The site on this target, a phosphate ABC transporter substrate-binding protein from Undibacterium, posed a mixed chemical problem. Methionines and an isoleucine lay beside a cluster of acidic side chains, so a binder had to cover greasy surface next to charges that are costly to strip of water.

Target sequence: MKALCHLILCLGFWGCCHAAQADLVVIANPQSGIEKLSKDEVINLYMGRNRKLASGMNAMPLDMTAANTEKAKFYALLVNKNLPEINSYWARLMFSGQGSPPMQVESADEVMDIVSSNKAAIGYIERKKLDKRVRMIYDPTQ

Starting nanobody: EVQLVESGGGVVQPGGSLRLSCVASRIGYILSYTAWYRQTPGNQRDWLATIQRSGSTLYADSVKGRFTVSRDNAKNTVYLQMNSLRPEDTALYYCRDNSDDYWGQGTLVTVSS

The two are predicted to dock like this:
């Protein structure tokens, strides 16, 4: 392992390491009582299969608008679906009265503001935008 | 460049109410996606509430149930109705236009007997 990493550095293999780093993580309020969620738990919250956090609070999953490139990447990583498929899923549930999609916000700064101030909120952001106001609770690269 | 202008701050007793207003300095600039923040000395700004283009509202835990954000489109004005005020609500209150990231200079609210 260590010897392989040194060889990769010497041969300029760092470009591949850049591609291996996760762009997106799922975050929650540090006072939410959530330490970690499994992939299935994140899926259940974002796809409306579970409306409550383990604490009993009504979950507020935050989504991005479709213009945000992180949204497409998030759903591809989470459920292996493109945005038209996600839109069709919600259209069916809304039409039948079975649920509503997550509330959309326009920027990572909004996600950070809301999650840091609301214990029921969860969101996704680029890893590089993490700071101590929030806690990472799911990393799709692991 | 657009400036937002907050008004309605003042001194009130605990349990009192205030209504803050936010307008844009430029005639014709529509406030459609607006948030309220507050800041105490030595601390970062805290997000309080947002009213989205759709009219949907979001609140921080610290103010939910006591504060109400609203928008009057005819007057192009966003409001923050603050009820059941507490001494810890003492702060400089800002509105922010989330569409283009414009801010105001703030209006001071002091809750003190």
């Amino acid at each position: 392992m260590k010897a392989l990493c040194h060889l990769i550095l010497c041969l300029g293999f760092w470009g591949c390491c850049h591609a291996a780093q996760a762009d997106l993580v799922v975050i929650a309020n540090p006072q939410s009582g959530i330490e970690k969620l499994s992939k299935d738990e994140v899926i259940n919250l974002y796809m409306g299969r579970n409306r409550k956090l383990a604490s009993g609070m009504n979950a507020m999953p935050l989504d991005m608008t479709a213009a945000n490139t992180e949204k497409a990447k998030f759903y591809a990583l989470l459920v292996n679906k493109n945005l038209p498929e996600i839109n069709s899923y919600w259209a069916r549930l809304m039409f039948s009265g079975q649920g509503s999609p997550p509330m959309q916000v326009e920027s990572a700064d909004e996600v950070m503001d809301i999650v840091s101030s609301n214990k029921a909120a969860i969101g996704y952001i680029e890893r590089k935008k993490l700071d101590k106001r929030v806690r990472m609770i799911y990393d799709p690269t692991q | 460049e657009v400036q937002l202008v907050e008004s309605g701050g003042g001194v009130v007793q605990p349990g009192g109410s205030l209504r803050l207003s936010c307008v844009a300095s430029r005639i014709g600039y529509i406030l459609s996606y607006t948030a309220w923040y507050r800041q105490t000395p030595g601390n970062q700004r805290d997000w309080l509430a947002t009213i989205q283009r759709s009219g949907s509202t979001l609140y921080a835990d610290s103010v939910k149930g006591r504060f109400t954000v609203s928008r009057d489109n005819a007057k192009n004005t966003v409001y923050l109705q603050m009820n059941s005020l507490r001494p810890e609500d003492t702060a400089l209150y800002y509105c922010r236009d989330n569409s283009d990231d414009y801010w105001g200079q703030g209006t001071l609210v002091t809750v003190s007997s």

Every structure and outcome here was predicted by computation, and none was checked by experiment. Residues are numbered sequentially along each chain, without an antibody numbering scheme. A script chose the replacements and applied them to the current lead, the best binder so far.

## Mutant 1: Q52N, S56Q

In CDR2, Gln52 lay against target Met103 and hydrogen-bonded to the backbone of target Gln104, while Ser56 only grazed that methionine. The mutant was a stronger predicted binder than the starting design and became the current lead. Asn52 kept both interactions, and Gln56 settled against Met103, perhaps through its longer reach. Binder Thr50 also gained a hydrogen bond to target Glu110. Neither replacement was tested alone.

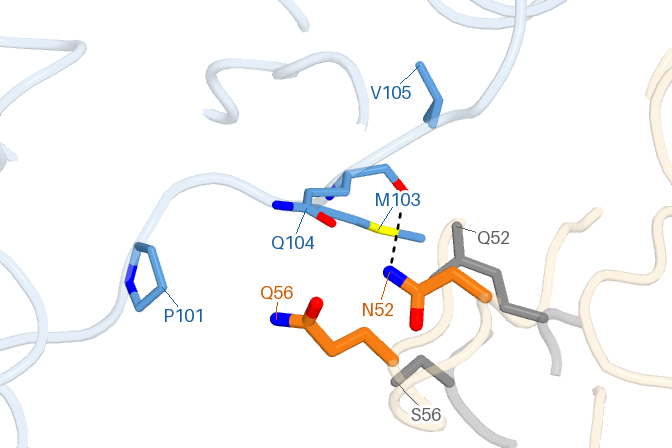
Q52N and S56Q near target Met103 and Gln104, with old side chains gray, new ones orange and target residues blue. Each close-up shows one of several predicted models, with close polar atoms joined by dashes; the discussion ignores those that don't recur across predictions.

## Mutant 2: Y33N, N52L, N98L

Tyr33 in CDR1 hydrogen-bonded to target Glu110 and the Glu106 backbone, binder Asn52 to the target's Gln104 backbone, and Asn98 in CDR3 to target Glu106. With these replacements, predicted affinity fell sharply, and they were dropped. No reliable pose emerged, so lost hydrogen bonds were only a plausible explanation.

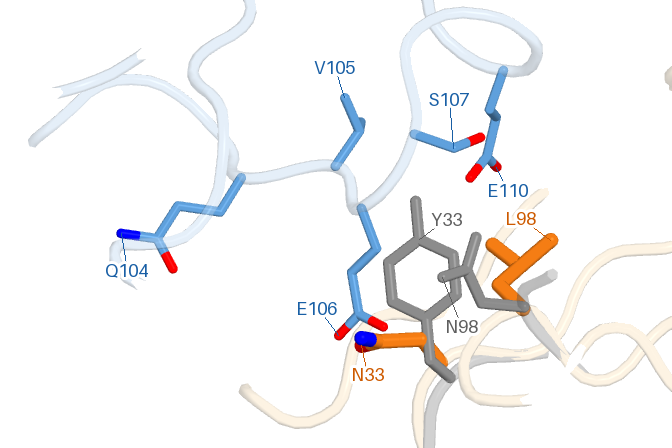
Y33N and N98L laid onto the earlier pose, near target Glu106 and Glu110.

## Mutant 3: N98T

Binder Asn98, which rested on target Glu106 and bonded to it, was now replaced alone. Predicted affinity improved, and the mutant became the current lead. Thr98 lay against target Glu110 instead, binder Ser99 bonded to Glu106, and binder Arg96 gained a salt bridge to target Asp109. The branched threonine probably helped CDR3 fit along the acidic patch.

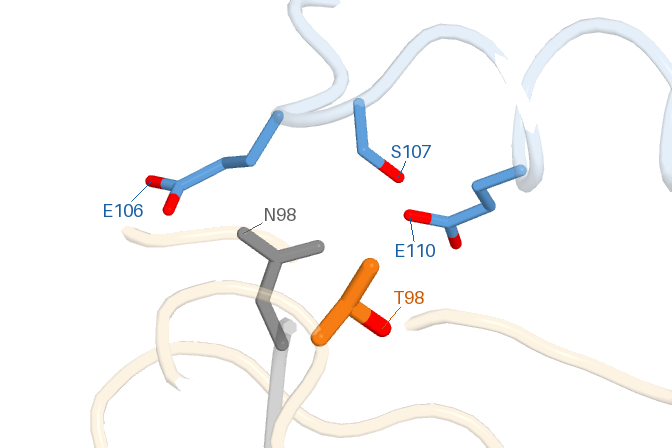
N98T beside target Glu106 and Glu110.

## Mutant 4: S32K, Y33T, L58I

In CDR1, Ser32 had no lasting contact and Tyr33 covered target Val105, Glu106 and Glu110. In CDR2, Leu58 touched target Met60, Met103 and Ile114. Against the current lead, predicted binding was stronger, and all three replacements were carried forward.

Lys32 stayed free, Thr33 hydrogen-bonded to target Glu106, and Ile58 added target Asn118 to leucine's contacts. Binder Arg96 gained a salt bridge to target Asp113, although binder Thr50 and Ser99 lost hydrogen bonds. Better packing or charge pairing may have helped, but no single replacement could be credited.

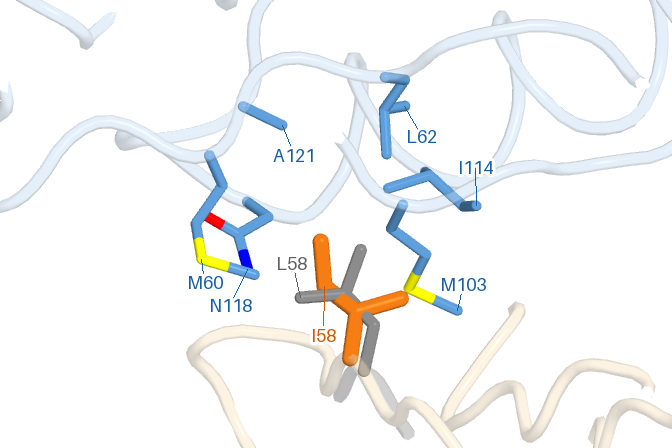
L58I among target Met60, Met103, Ile114 and Asn118.

## Mutant 5: S99H

Ser99 in CDR3 rested against target Glu106. The histidine mutant was predicted to be about as effective a binder as the current lead and was not kept. His99 made the same contact. Salt bridges from binder Arg53 to target Glu106 and binder Arg96 to target Asp113 disappeared, at little apparent cost.

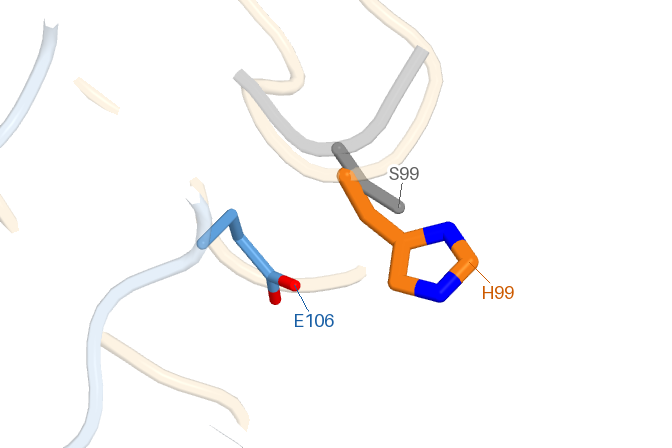
S99H beside target Glu106.

## Mutant 6: S99N

The same serine, touching target Glu106, next became asparagine. With this replacement, modelled affinity held, and the current lead stayed. Asn99 preserved the contact, which apparently did not require serine.

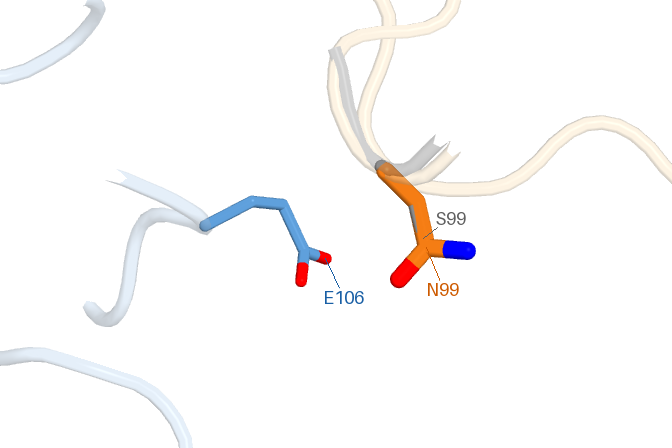
S99N beside target Glu106.

## Mutant 7: I58L, T98S

Binder Ile58 sat among target Met60, Met103, Ile114 and Asn118, while binder Thr98 touched and hydrogen-bonded to target Glu110. Predicted affinity worsened, and the pair was discarded. Leu58 no longer reached Asn118, Ser98 kept the bond but leaned on target Glu106, and binder Arg96 lost target Asp113. Both replacements removed a branch near the backbone, which may have loosened the fit.

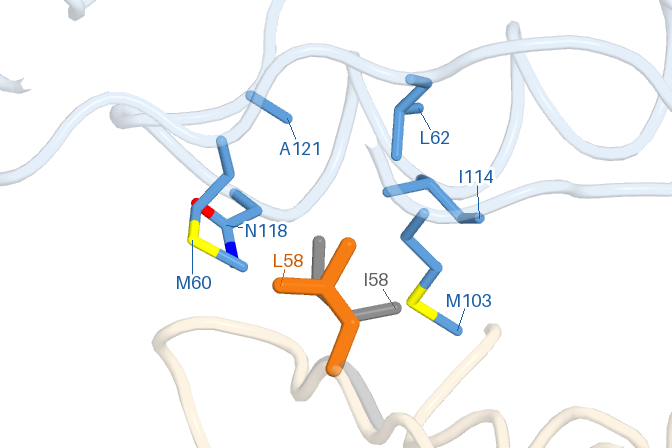
I58L among target Met60, Met103, Ile114 and Asn118.

## Mutant 8: T57W, T98V, S99N

Thr57 in CDR2 skimmed target Met60 and Met103, while binder Thr98 bonded to target Glu110 and binder Ser99 touched target Glu106. Compared with the current lead, which stayed, predicted binding was far weaker.

Trp57 remained peripheral, and Val98 touched both glutamates but had no hydroxyl to offer. Binder Arg53 lost its salt bridge, and binder Arg96 lost target Asp113. Since S99N alone was neutral, the missing hydroxyl or the bulky tryptophan seemed the likelier cause.

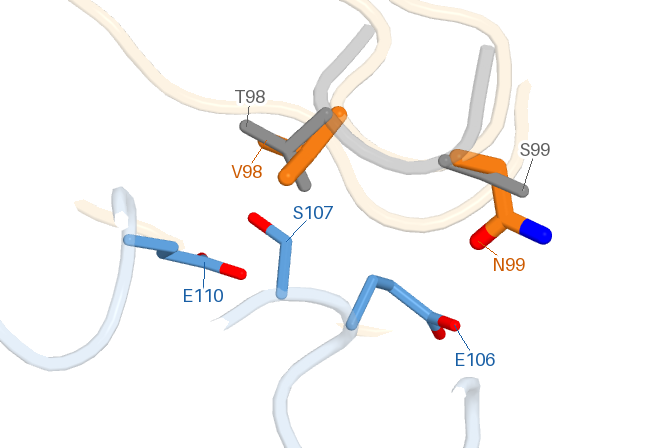
T98V and S99N near target Glu106 and Glu110.

## Mutant 9: T57V

Binder Thr57, at the fringe of target Met60 and Met103, became the similarly shaped valine. The mutant was predicted to bind about as well as the current lead and was not adopted. Contact remained marginal, suggesting that this hydroxyl contributed little.

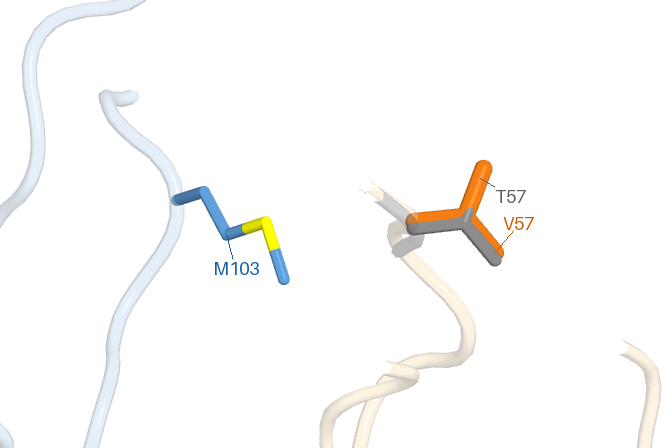
T57V near target Met103.

## Mutant 10: T50F, I58N, R96E

Thr50 in CDR2 touched target Met103, binder Ile58 covered the hydrophobic patch, and Arg96 in CDR3 paired with target Asp109 and Asp113. When the replacements went in, computed affinity fell steeply, and none was kept. No dependable pose was found. Charge repulsion at binder position 96, lost hydrophobic contact at 58 and crowding at 50 were all possible causes.

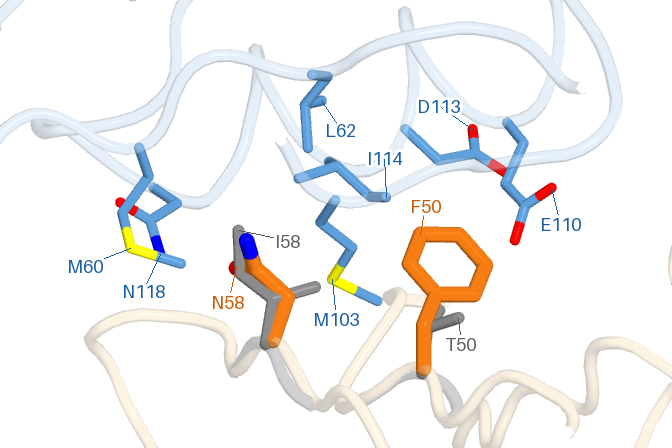
I58N and T50F laid onto the earlier pose, near target Met60, Met103 and Ile114.

## Mutant 11: I58F, Y59R

Binder Ile58 occupied the hydrophobic patch, and its neighbor Tyr59 bonded through its backbone to target Asn118. Predicted affinity worsened greatly, so the current lead stood. Arg59 kept the backbone bond. Phe58 reached target Leu62 and Val105 but left Asn118, while binder Thr50 and Asn52 came off target Met103. The ring may have displaced its neighbors, though the arginine could also have contributed.

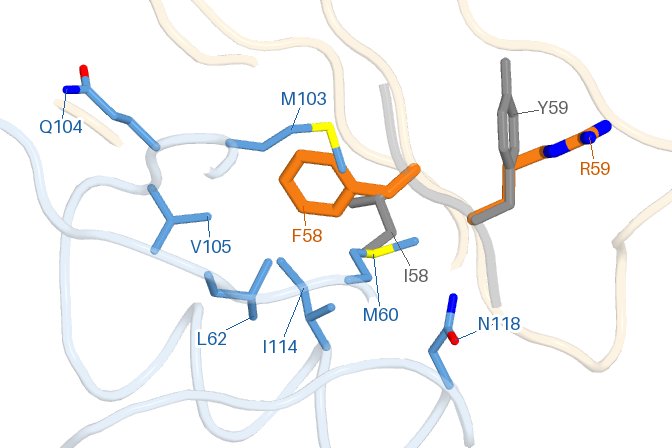
I58F and Y59R near target Leu62, Met103, Val105 and Asn118.

## Mutant 12: T50W, R53L, Y59S

In CDR2, Thr50 touched target Met103, Arg53 paired with target Glu106, and the Tyr59 backbone bonded to target Asn118. Against the current lead, modelled binding was weaker, and the mutant was set aside. Trp50 gained target Val105 and a hydrogen bond to target Glu110. However, Leu53 disengaged, Ser59 only brushed Asn118, and binder Asn52 lost its contacts. These losses probably outweighed the gains.

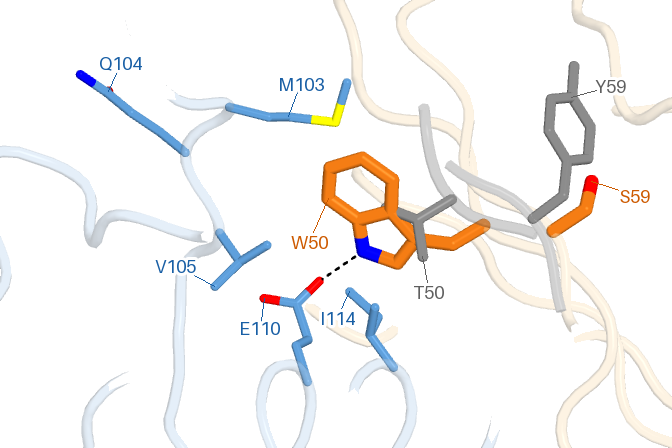
T50W and Y59S with target Met103, Val105 and Glu110.

## Mutant 13: T34V, S99A, D100R

Thr34 in CDR1 and Asp100 in CDR3 had no persistent target partners, while binder Ser99 touched target Glu106. The mutant was a roughly equal binder in the prediction and was not carried forward. Ala99 kept the contact, and Val34 and Arg100 stayed off the target, which may explain why even a charge reversal was tolerated.

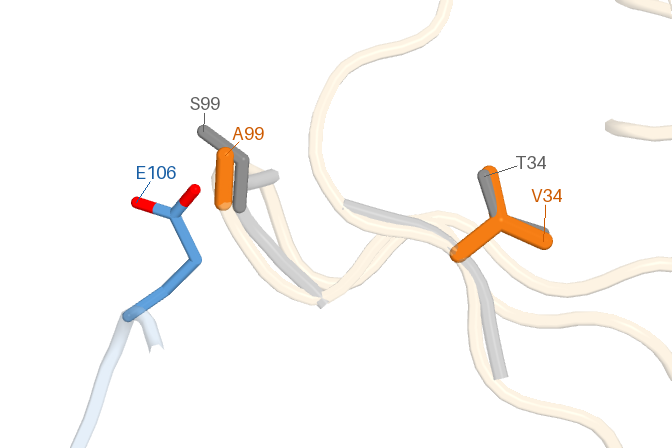
S99A and T34V with target Glu106.

## Mutant 14: T57I, R96W, T98N

Binder Thr57 grazed the target methionines, binder Arg96 bridged target Asp109 and Asp113, and binder Thr98 bonded to target Glu110. With these replacements, expected affinity dropped sharply, and they were rejected. The binder shifted: Trp96 lay on target Asp113, Ile114 and Ser117, Asn98 made only faint contact, and framework Tyr37 traded its bond to Asp113 for one to the Ser117 backbone. Losing the salt bridges may have let the interface slide.

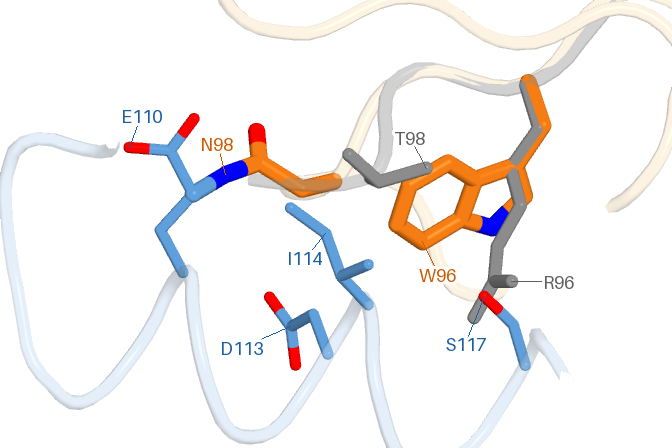
R96W and T98N near target Glu110, Asp113 and Ser117, with the old binder laid onto the new pose.

## Mutant 15: S99K

Binder Ser99, against target Glu106, became lysine. Predicted affinity was about maintained, leaving the current lead in place. Lys99 touched the glutamate without forming a salt bridge, and binder Arg53 lost its own. A nearby positive charge was apparently not enough to help.

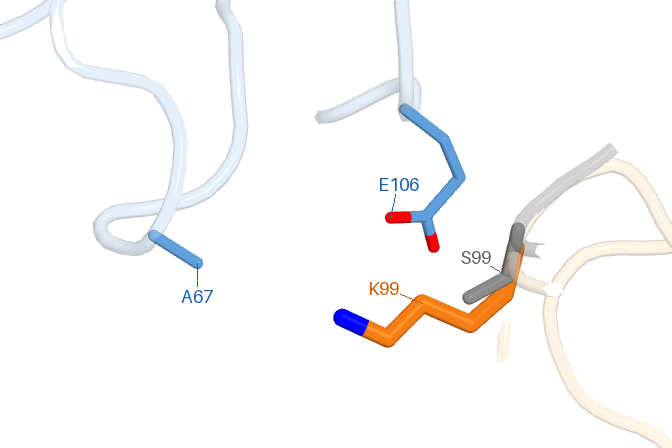
S99K with target Ala67 and Glu106.

## Mutant 16: N52T, Y59K, R96T

Binder Asn52 bonded to the target's Gln104 backbone, the backbone of binder Tyr59 to target Asn118, and binder Arg96 paired with target Asp109 and Asp113. Relative to the current lead, predicted binding was much weaker, and the mutant was dropped. Lys59 kept its bond, but Thr52 retained only its contact with target Met103, and Thr96 had no partner. The lost polar interactions were the likely cause.

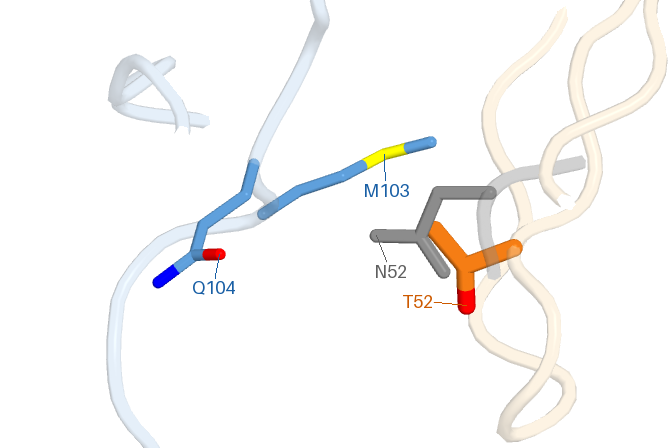
N52T beside target Met103 and Gln104.

## The resulting design

Mutant 4 was the overall best, with far better predicted binding than the start. It carried S32K, Y33T, Q52N, S56Q, L58I and N98T.

Final sequence: EVQLVESGGGVVQPGGSLRLSCVASRIGYILKTTAWYRQTPGNQRDWLATINRSGQTIYADSVKGRFTVSRDNAKNTVYLQMNSLRPEDTALYYCRDTSDDYWGQGTLVTVSS

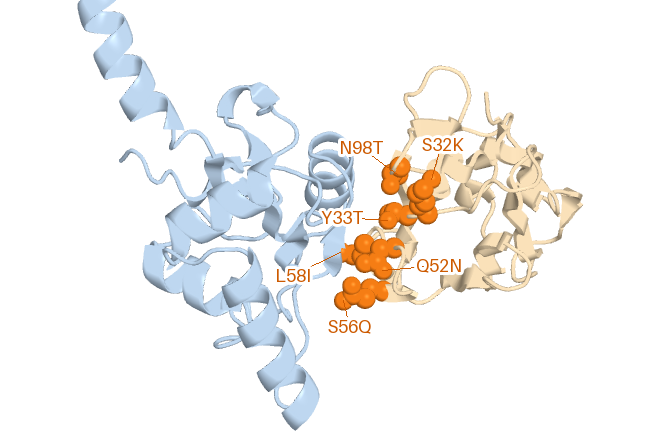
The final complex, with the target pale blue, the binder pale orange and side chains that differ from the start as orange spheres.

The predictions favored a binder that met each part of the site with matching chemistry. On the hydrophobic side, compact Ile58 covered target Met60, Met103 and Ile114, supported by binder Thr50, Asn52 and Gln56, with Asn52 also bonding to the target backbone. On the acidic side, they favored positive charge and small hydroxyl groups: binder Arg96 against target Asp109 and Asp113, binder Thr98 against target Glu110, and binder Thr33 and Arg53 against target Glu106. Framework Tyr37, Trp47 and Asp61 contacted the target from Asp113 to Lys119 but were never varied.

Binder position 99 tolerated diverse side chains, and T34V, T57V and D100R made little difference. The predictions disfavored mutants that removed Arg96, placed aromatic bulk at 50, 57 or 58, made 58 polar, or gave up the hydrogen bonds at 52 or 98, although each of these warnings came from replacements made in combination.